# Fitting a nanobody to a Chloroflexota N-acetyltransferase

How does a binder cover exposed hydrophobic side chains while satisfying the charges among them? That is the problem at this site on an N-acetyltransferase from a Chloroflexota bacterium, where strands and neighbouring loops mix nonpolar residues with glutamates and arginines.

Target sequence: MNDTPGEGPRIVDAPDAGRYEARLDGQLVGFSEYRLRQDRIIFVHTVVLPEFEGRGFGSRLAAGALDDARARGLSVVPRCPFIAAYIRGHPAYADLVSGSAGEGPAQPAVD

Starting nanobody (VHH): QVQLQESGGGLVQPGGSLRLSCAASGTISNLKYLGWYRQAPGKERELVASIFKNGRADYAESVEGRFTISRDNVKNTLYLQMNSLKPEDTAMYYCRDPVRNSWGQGTQVTVSS

The two are predicted to dock like this:
Amino acid sequence: MNDTPGEGPRIVDAPDAGRYEARLDGQLVGFSEYRLRQDRIIFVHTVVLPEFEGRGFGSRLAAGALDDARARGLSVVPRCPFIAAYIRGHPAYADLVSGSAGEGPAQPAVD
Amino acid sequence: QVQLQESGGGLVQPGGSLRLSCAASGTISNLKYLGWYRQAPGKERELVASIFKNGRADYAESVEGRFTISRDNVKNTLYLQMNSLKPEDTAMYYCRDPVRNSWGQGTQVTVSS
């Protein structure tokens, strides 16, 4: 059971919605939208819902999405400012990066 | 399920203004987060602006300062005031509830001399 007494959401791919989702007890707490290409995934917009901000769930979402992209053999185009900033703070993901960073909404998601 | 219906699109000259509306109906309790997206011919759909229930808004860099998103939580209606329109703003504009992954049918905005 990934019941999260330490409040760790599950990070799951939702390809029908074109995004990774963070869910806590089935409730959507945030998502990271992407455009999928044959050899790359382009992250375009990341949201953490306000009632879940300040709990590190955005970072959990970014990590889960980037880990899944690596497992799938995809390179990453971080056009989402939140994902771009996360990668800058976590250089272990830098080898995934291709393309332009930080082109999404002017205000990135609040972690 | 939520149903979303846009209106207010049309043809306008550069520098003009339009106000888009999106009426939400159906299962509409707690619309936490709503957004406007657009898609120009031959381009990918992109986020234009989004707004939380508490009124906090985000804007794409290309529209910041020119567009204003707002919402009426009593009428469950989302608005996009578009000022200083440019030909580059020509697109089909869509209302979306990302939490439910529901889209409207779109309303066309054409900015042309």

Every structure and every verdict on binding here comes from a computed prediction, not a measurement. Residues are numbered sequentially along each chain, without an antibody numbering scheme.

At the start, the binder's Tyr33, Phe52, Pro98 and Val99 cover a patch formed by target Phe31, Val47, Leu49 and Pro50, with salt bridges around it. Each trial alters the parent sequence, meaning the best design so far.

## Trial 1: N101D

Should N101D be kept or tossed? Tossed, since predicted binding worsens.

Asn101, in the binder's CDR3, rests against target Ala17, and aspartate does the same. The shape hardly changes, but a neutral amide becomes a negative charge. Repulsion from nearby target Asp16, or the cost of partly burying that charge, may explain the loss.

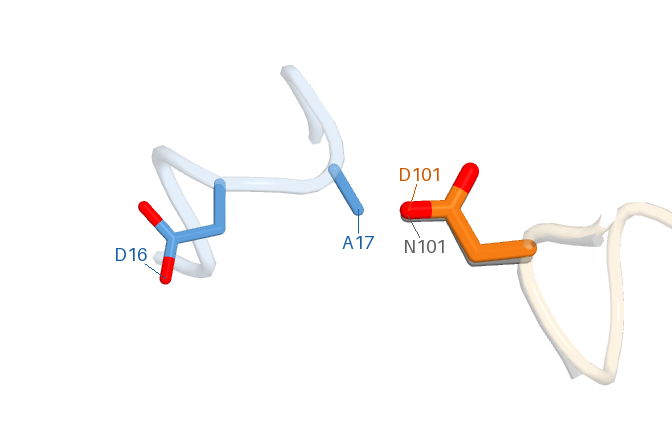
N101D beside target Asp16 and Ala17, with the old side chain gray, the new one orange and target residues blue. The close-ups each come from a single predicted structure, whose polar contacts are dashed; the discussion ignores those that don't recur across predictions.

## Trial 2: R100S

Is the R100S variant worse at binding than the parent sequence? Yes, it is predicted to be worse.

Neither arginine nor serine at this CDR3 position makes a lasting contact with the target, so contacts do not explain the result. Arginine may help through loop shape or longer-range attraction to acidic target residues. The starting design remains the parent sequence.

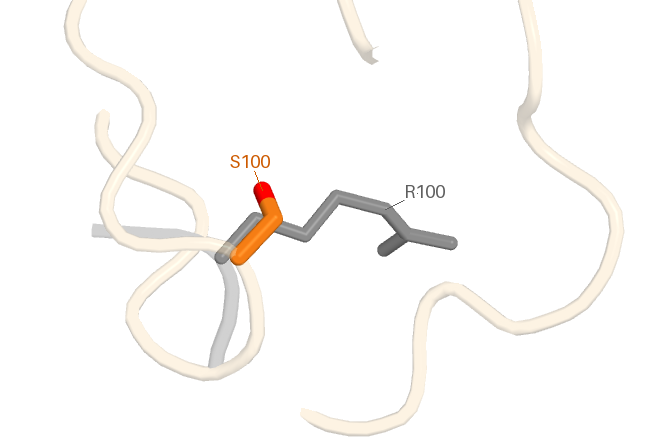
R100S, with no target residue near enough to draw.

## Trial 3: N30D+Y59W

Is N30D+Y59W good or bad for binding? Good, according to the prediction, and both substitutions enter the parent sequence.

Binder position 30, in CDR1, has no steady partner on the target before or after. In CDR2, Tyr59 also has none, but Trp59 lies against target Gln107, and the binder's Asp58 gains a hydrogen bond to that residue's backbone. The larger ring plausibly reaches a loop that tyrosine cannot hold, although this trial alone cannot divide the credit.

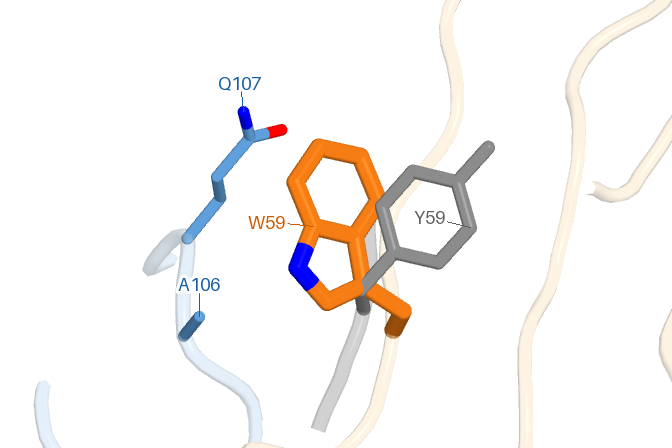
Y59W with target Ala106 and Gln107.

## Trial 4: F52Y+A57G

How does F52Y+A57G compare with the parent sequence? It is expected to underperform by a wide margin and is dropped.

In the binder's CDR2, Tyr52 keeps phenylalanine's contacts with target Val47 and Pro50, while Gly57, like alanine, only grazes target Gln107. However, binder Asp58 loses its hydrogen bond to Gln107. The added hydroxyl may suit the nonpolar patch poorly, or glycine may loosen the segment carrying Asp58.

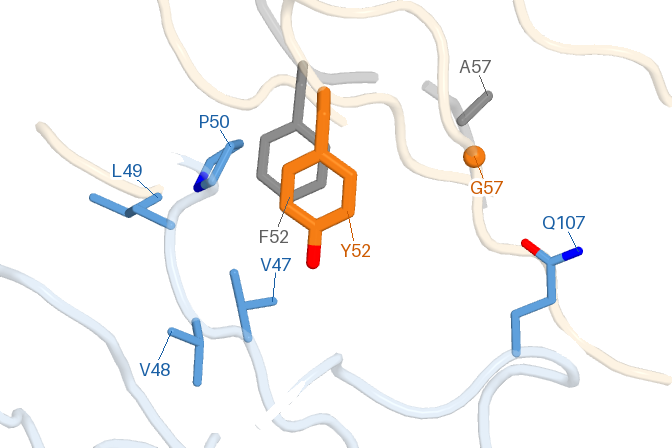
F52Y+A57G with target Val47, Pro50 and Gln107 among the residues drawn.

## Trial 5: K32Q+Y33R

Is it true that K32Q+Y33R costs the binder some binding? It is, and the predicted loss is large, so neither substitution stays.

In the binder's CDR1, Lys32 forms a salt bridge with target Glu51, and Tyr33 sits on target Phe31 and Val47. Glutamine removes the bridge's positive charge, while arginine puts a charge where a ring meets hydrophobic surface. Either could be harmful, and the variant cannot be placed reliably on the target.

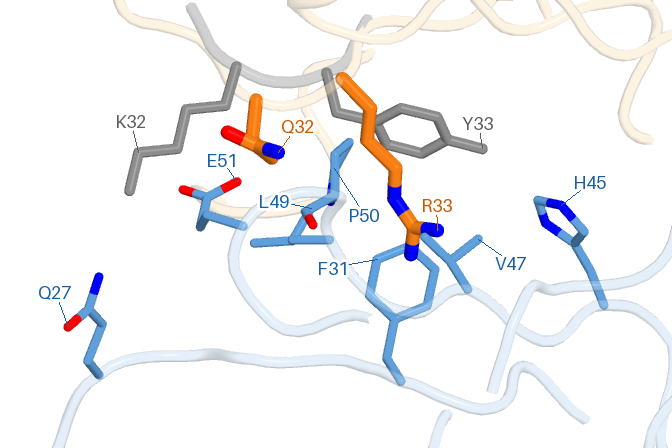
K32Q+Y33R laid onto the earlier design's pose, near target Phe31, Val47 and Glu51.

## Trial 6: F52K+A57L

If F52K+A57L were the only difference from the parent sequence, would binding stay the same? No, predicted binding falls sharply, and the pair is discarded.

The binder's Phe52 covers target Val47 and Pro50, which offer nothing to balance a lysine's charge. Leucine adds bulk where binder Ala57 just brushes target Gln107. No dependable complex emerges, so the missing ring is a plausible cause but an unproven one.

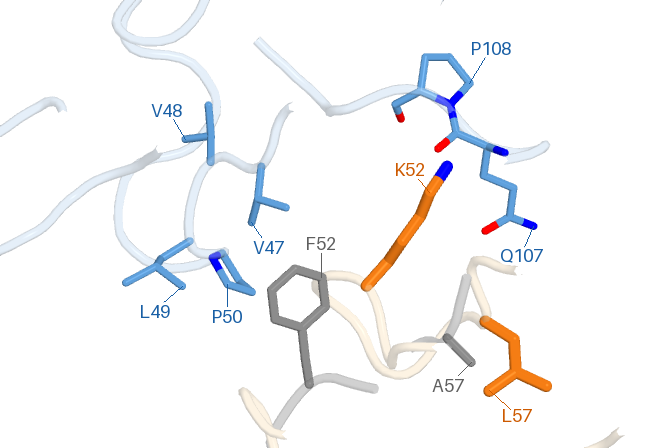
F52K+A57L superimposed on the earlier design's pose, near target Val47, Pro50 and Gln107.

## Trial 7: Y33T+R96I

Keep or toss Y33T+R96I? Toss it; computed binding is far worse.

Threonine is much smaller than the binder's Tyr33 and probably cannot span target Phe31 and Val47. In CDR3, binder Arg96 forms a salt bridge with target Glu33 despite lying near the positive target Arg19. Isoleucine would relieve that repulsion but forfeit the bridge. The variant has no convincing bound arrangement, and the two effects cannot be separated.

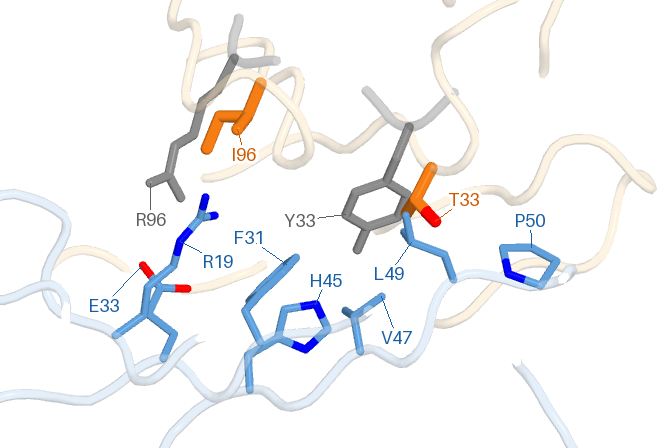
Y33T+R96I with target Arg19, Phe31, Glu33 and Val47.

## Trial 8: Y33R+N101D

Does Y33R+N101D bind less well than the parent sequence? Yes, far less well in the prediction, and it is set aside.

The binder gives up its aromatic ring over target Phe31 and Val47 and gains an acid at the position facing target Ala17. Its placement becomes uncertain. Both variants containing Arg33 fare badly, which casts suspicion on that residue, though each carries a second substitution.

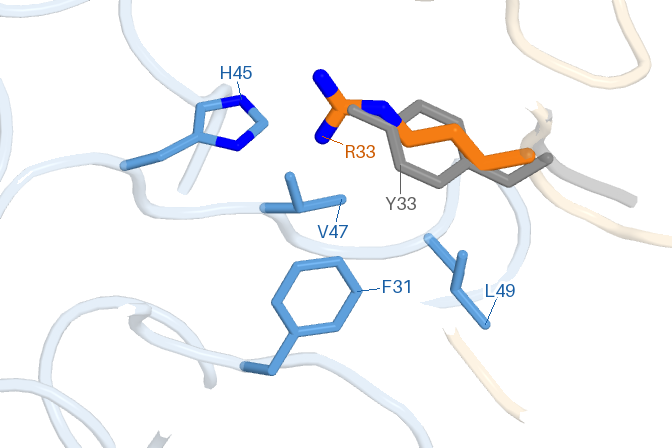
Y33R laid onto the earlier design's pose, with target Phe31, His45, Val47 and Leu49.

## Trial 9: R100S

With N30D+Y59W in place, is R100S good or bad for binding? Bad, the prediction says, so the binder keeps Arg100.

Again, neither side chain has a steady target partner. The same result in two backgrounds suggests that a residue can matter without directly touching the target.

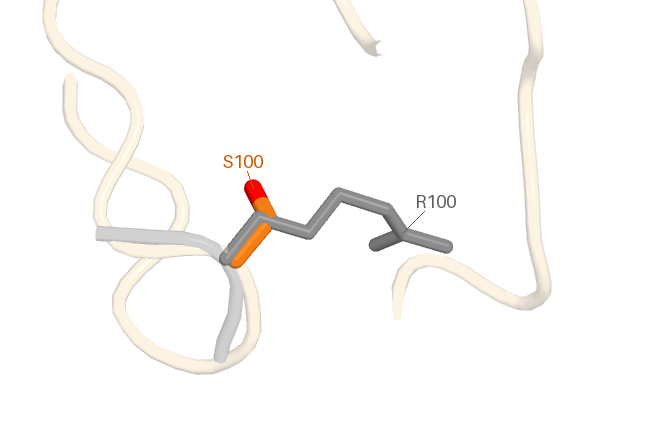
R100S, with no target residue within drawing distance.

## Trial 10: W59K+R96N

How does W59K+R96N measure up to the parent sequence? It is predicted to underperform and is not retained.

The binder's Lys59 lacks tryptophan's contact with target Gln107. Its Asn96 escapes the like charge of target Arg19 but loses the salt bridge to target Glu33. Neither new residue engages the target consistently, so either missing interaction could account for the decline.

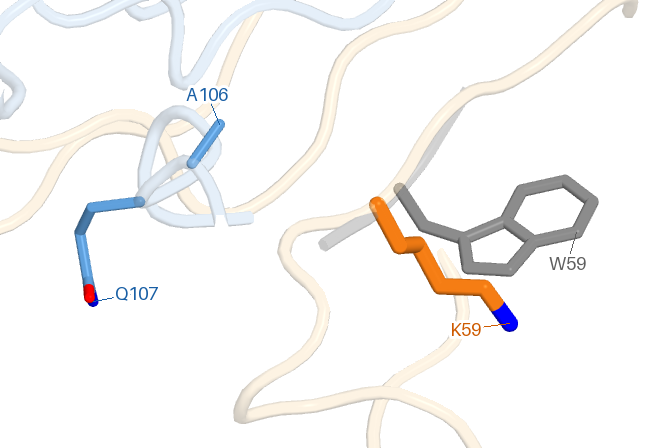
W59K with target Ala106 and Gln107.

## Trial 11: R96P

True or false: R96P weakens binding? True; much of the predicted binding is lost, and the binder keeps Arg96.

Proline cannot pair with target Glu33, and no reliable bound position is found. The variant containing Asn96 also lacks that salt bridge yet suffers less. Proline therefore probably does further harm by constraining the backbone at the base of CDR3.

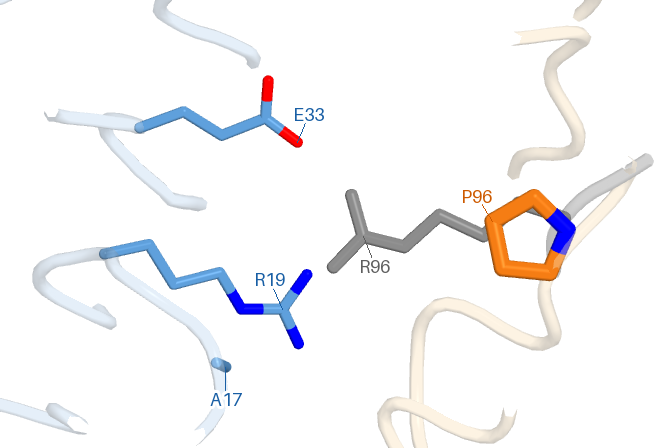
R96P with target Ala17, Arg19 and Glu33.

## Trial 12: N101D

Would binding hold steady if N101D alone were added to the current parent sequence? No, it is predicted to decrease, so asparagine stays.

As in the first trial, both binder side chains touch target Ala17. An unchanged contact with a poorer outcome again points to the new charge as the likely problem.

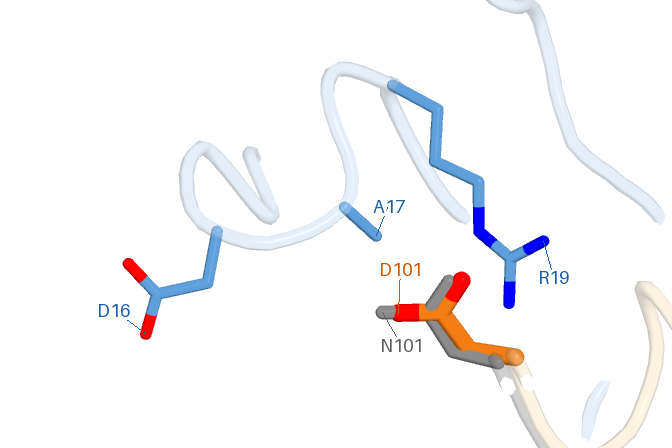
N101D with target Asp16, Ala17 and Arg19.

## Trial 13: R56K+V99P

Is R56K+V99P one to keep or to toss? One to toss, as modelled binding worsens greatly.

In the binder's CDR2, Arg56 forms a salt bridge with target Glu53, which the shorter lysine scarcely reaches. In CDR3, Pro99 makes a backbone hydrogen bond to target Arg19 but gives up valine's packing against target Leu28 and Leu49. Binder Asp58 and Trp59 also lose their interactions with target Gln107. The new bond apparently cannot offset such widespread losses, whichever substitution drives them.

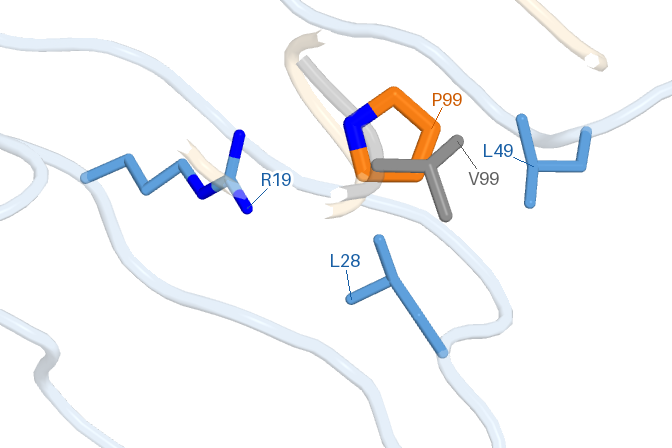
V99P with target Arg19, Leu28 and Leu49.

## Trial 14: W59Y

Is the W59Y variant a poorer binder than the parent sequence? Yes, it is predicted to be much poorer, and tryptophan stays.

Restoring the binder's original tyrosine removes the contact with target Gln107. Because binder Asp30 is still present, this trial isolates position 59 and supports Trp59 as a source of the earlier gain. Contacts do not explain why this reversal costs more than W59K+R96N.

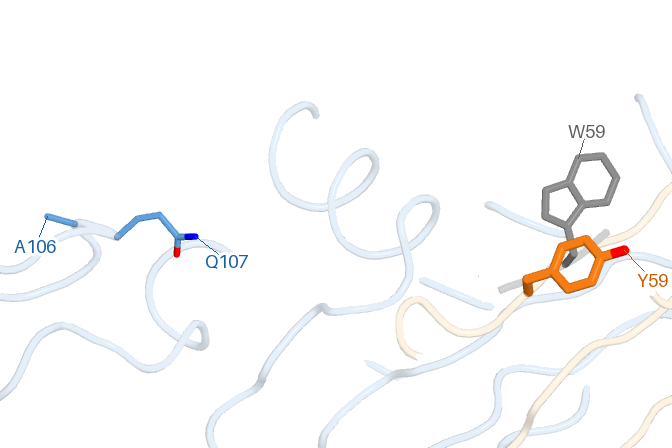
W59Y with target Ala106 and Gln107.

## Trial 15: R96P+V99T

Good or bad for binding: R96P+V99T? Very bad in the prediction, leaving the parent sequence unchanged.

The binder loses the arginine that pairs with target Glu33, and threonine brings a hydroxyl to the position facing target Leu28 and Leu49. No trustworthy complex results. R96P does similar damage alone, so little can be learned here about V99T.

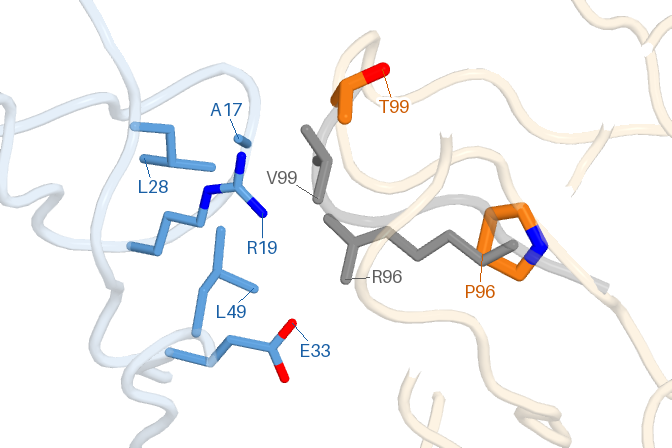
R96P+V99T overlaid on the earlier design's pose, with target Leu28, Glu33 and Leu49.

## Trial 16: Y33W

How does Y33W fare against the parent sequence? It is expected to fall far short and is dropped.

Tryptophan keeps binder position 33 aromatic, yet the variant has no well-defined position on the target. Its larger ring may not fit where tyrosine meets target Phe31 and Val47. It also lacks the hydroxyl that probably supplies the starting design's hydrogen bond to target His45.

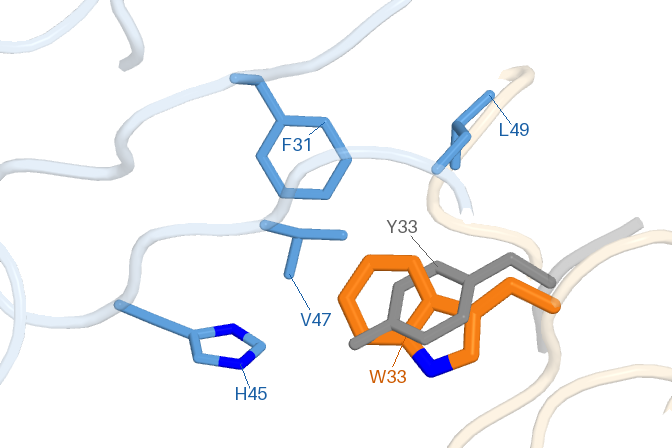
Y33W with target Phe31, His45, Val47 and Leu49.

## Trial 17: P98M

True or false: P98M costs the binder some binding? False; predicted binding rises greatly, and Met98 joins the parent sequence.

Like proline, methionine at this CDR3 position touches target Phe31 and makes a backbone hydrogen bond to target Arg19. The new contacts appear elsewhere. Binder Tyr33 reaches target Leu49, binder Arg96 hydrogen-bonds to the backbone of target Ala17, and binder Val99 adds a backbone hydrogen bond to Arg19. Removing proline's constraint may let the loop settle more closely, while a flexible nonpolar side chain adapts to Phe31.

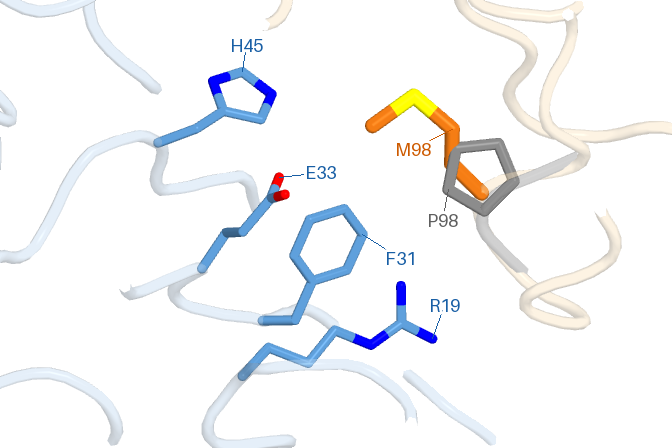
P98M with target Arg19, Phe31, Glu33 and His45.

## Trial 18: M98F

If M98F were the only difference from the parent sequence, would binding remain the same? Yes, it is predicted to be about the same, and Met98 stays.

The binder's Phe98 preserves the contacts with target Arg19 and Phe31. It also reaches target His45, against which binder Tyr33 now packs too. In exchange, binder Tyr33 and Val99 lose touch with target Leu49. The gains and losses seem to cancel, suggesting that either sizeable hydrophobic residue suits this position.

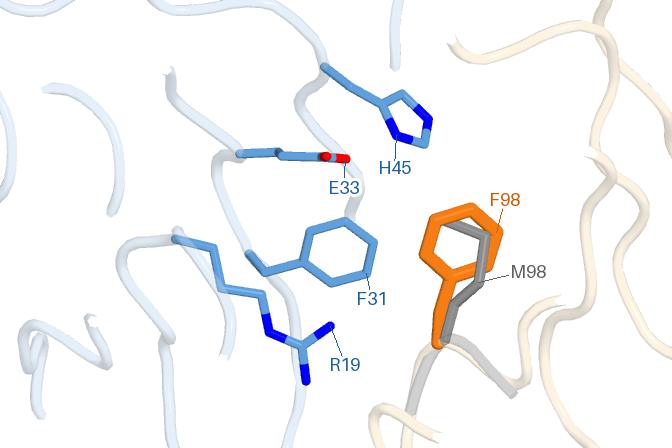
M98F with target Arg19, Phe31, Glu33 and His45.

## Trial 19: M98D+N101Y

Should M98D+N101Y be kept or tossed? Tossed, because predicted binding drops steeply.

The binder's Asp98 still contacts target Arg19 and Phe31, and its Tyr101 still meets target Ala17. Elsewhere, binder Tyr33 shifts its packing from target Leu49 to His45, and the binder's framework Tyr37 loses both its hydrogen bond and its packing with target Glu33. A carboxylate against Phe31 and near Glu33 is probably unfavorable, but the bulk of Tyr101 may also contribute.

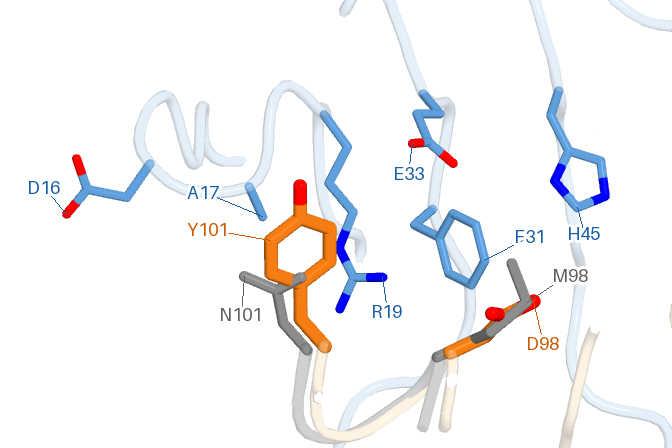
M98D+N101Y with target Ala17, Arg19, Phe31 and Glu33.

## The resulting design: N30D+Y59W+P98M

The best design overall carries N30D+Y59W+P98M. Its interface is modelled with confidence, and its predicted binding is far better than that of the starting nanobody.

Final sequence: QVQLQESGGGLVQPGGSLRLSCAASGTISDLKYLGWYRQAPGKERELVASIFKNGRADWAESVEGRFTISRDNVKNTLYLQMNSLKPEDTAMYYCRDMVRNSWGQGTQVTVSS

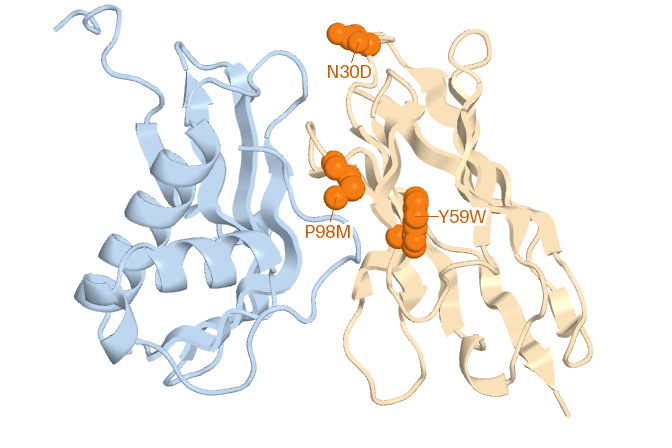
The whole final complex, with the target pale blue, the binder pale orange and side chains that differ from the start as orange spheres.

## What this target wants from a binder

The predictions favor a closely fitted hydrophobic centre. The binder's Tyr33 covers target Phe31, Val47 and Leu49 and hydrogen-bonds to His45, while its Phe52 covers target Val47, Leu49 and Pro50. Binder position 98 does best with methionine or phenylalanine against target Phe31, and binder Val99 supplies nonpolar contact with target Leu28 and Leu49. At binder position 59, tryptophan is favored, resting on target Gln107 while its backbone bonds to that of target Ala106.

Around this centre, the favored design matches charges. Binder Lys32, Arg56 and Arg96 pair with target Glu51, Glu53 and Glu33, respectively. In the binder's framework, which these trials leave unaltered, Glu44 pairs with target Arg35 and Arg37, Tyr37 bonds to target Glu33, and Leu47 lies against target His45. The predictions also favor keeping the binder's Arg100 and Asn101, whereas its Asp30 has no demonstrated benefit of its own.

In the binder, they argue against proline at 96 or 98, tryptophan at 33, serine at 100 and aspartate at 101. Charged residues at 33, 52 or 98 also look best avoided, although that evidence comes only from paired substitutions.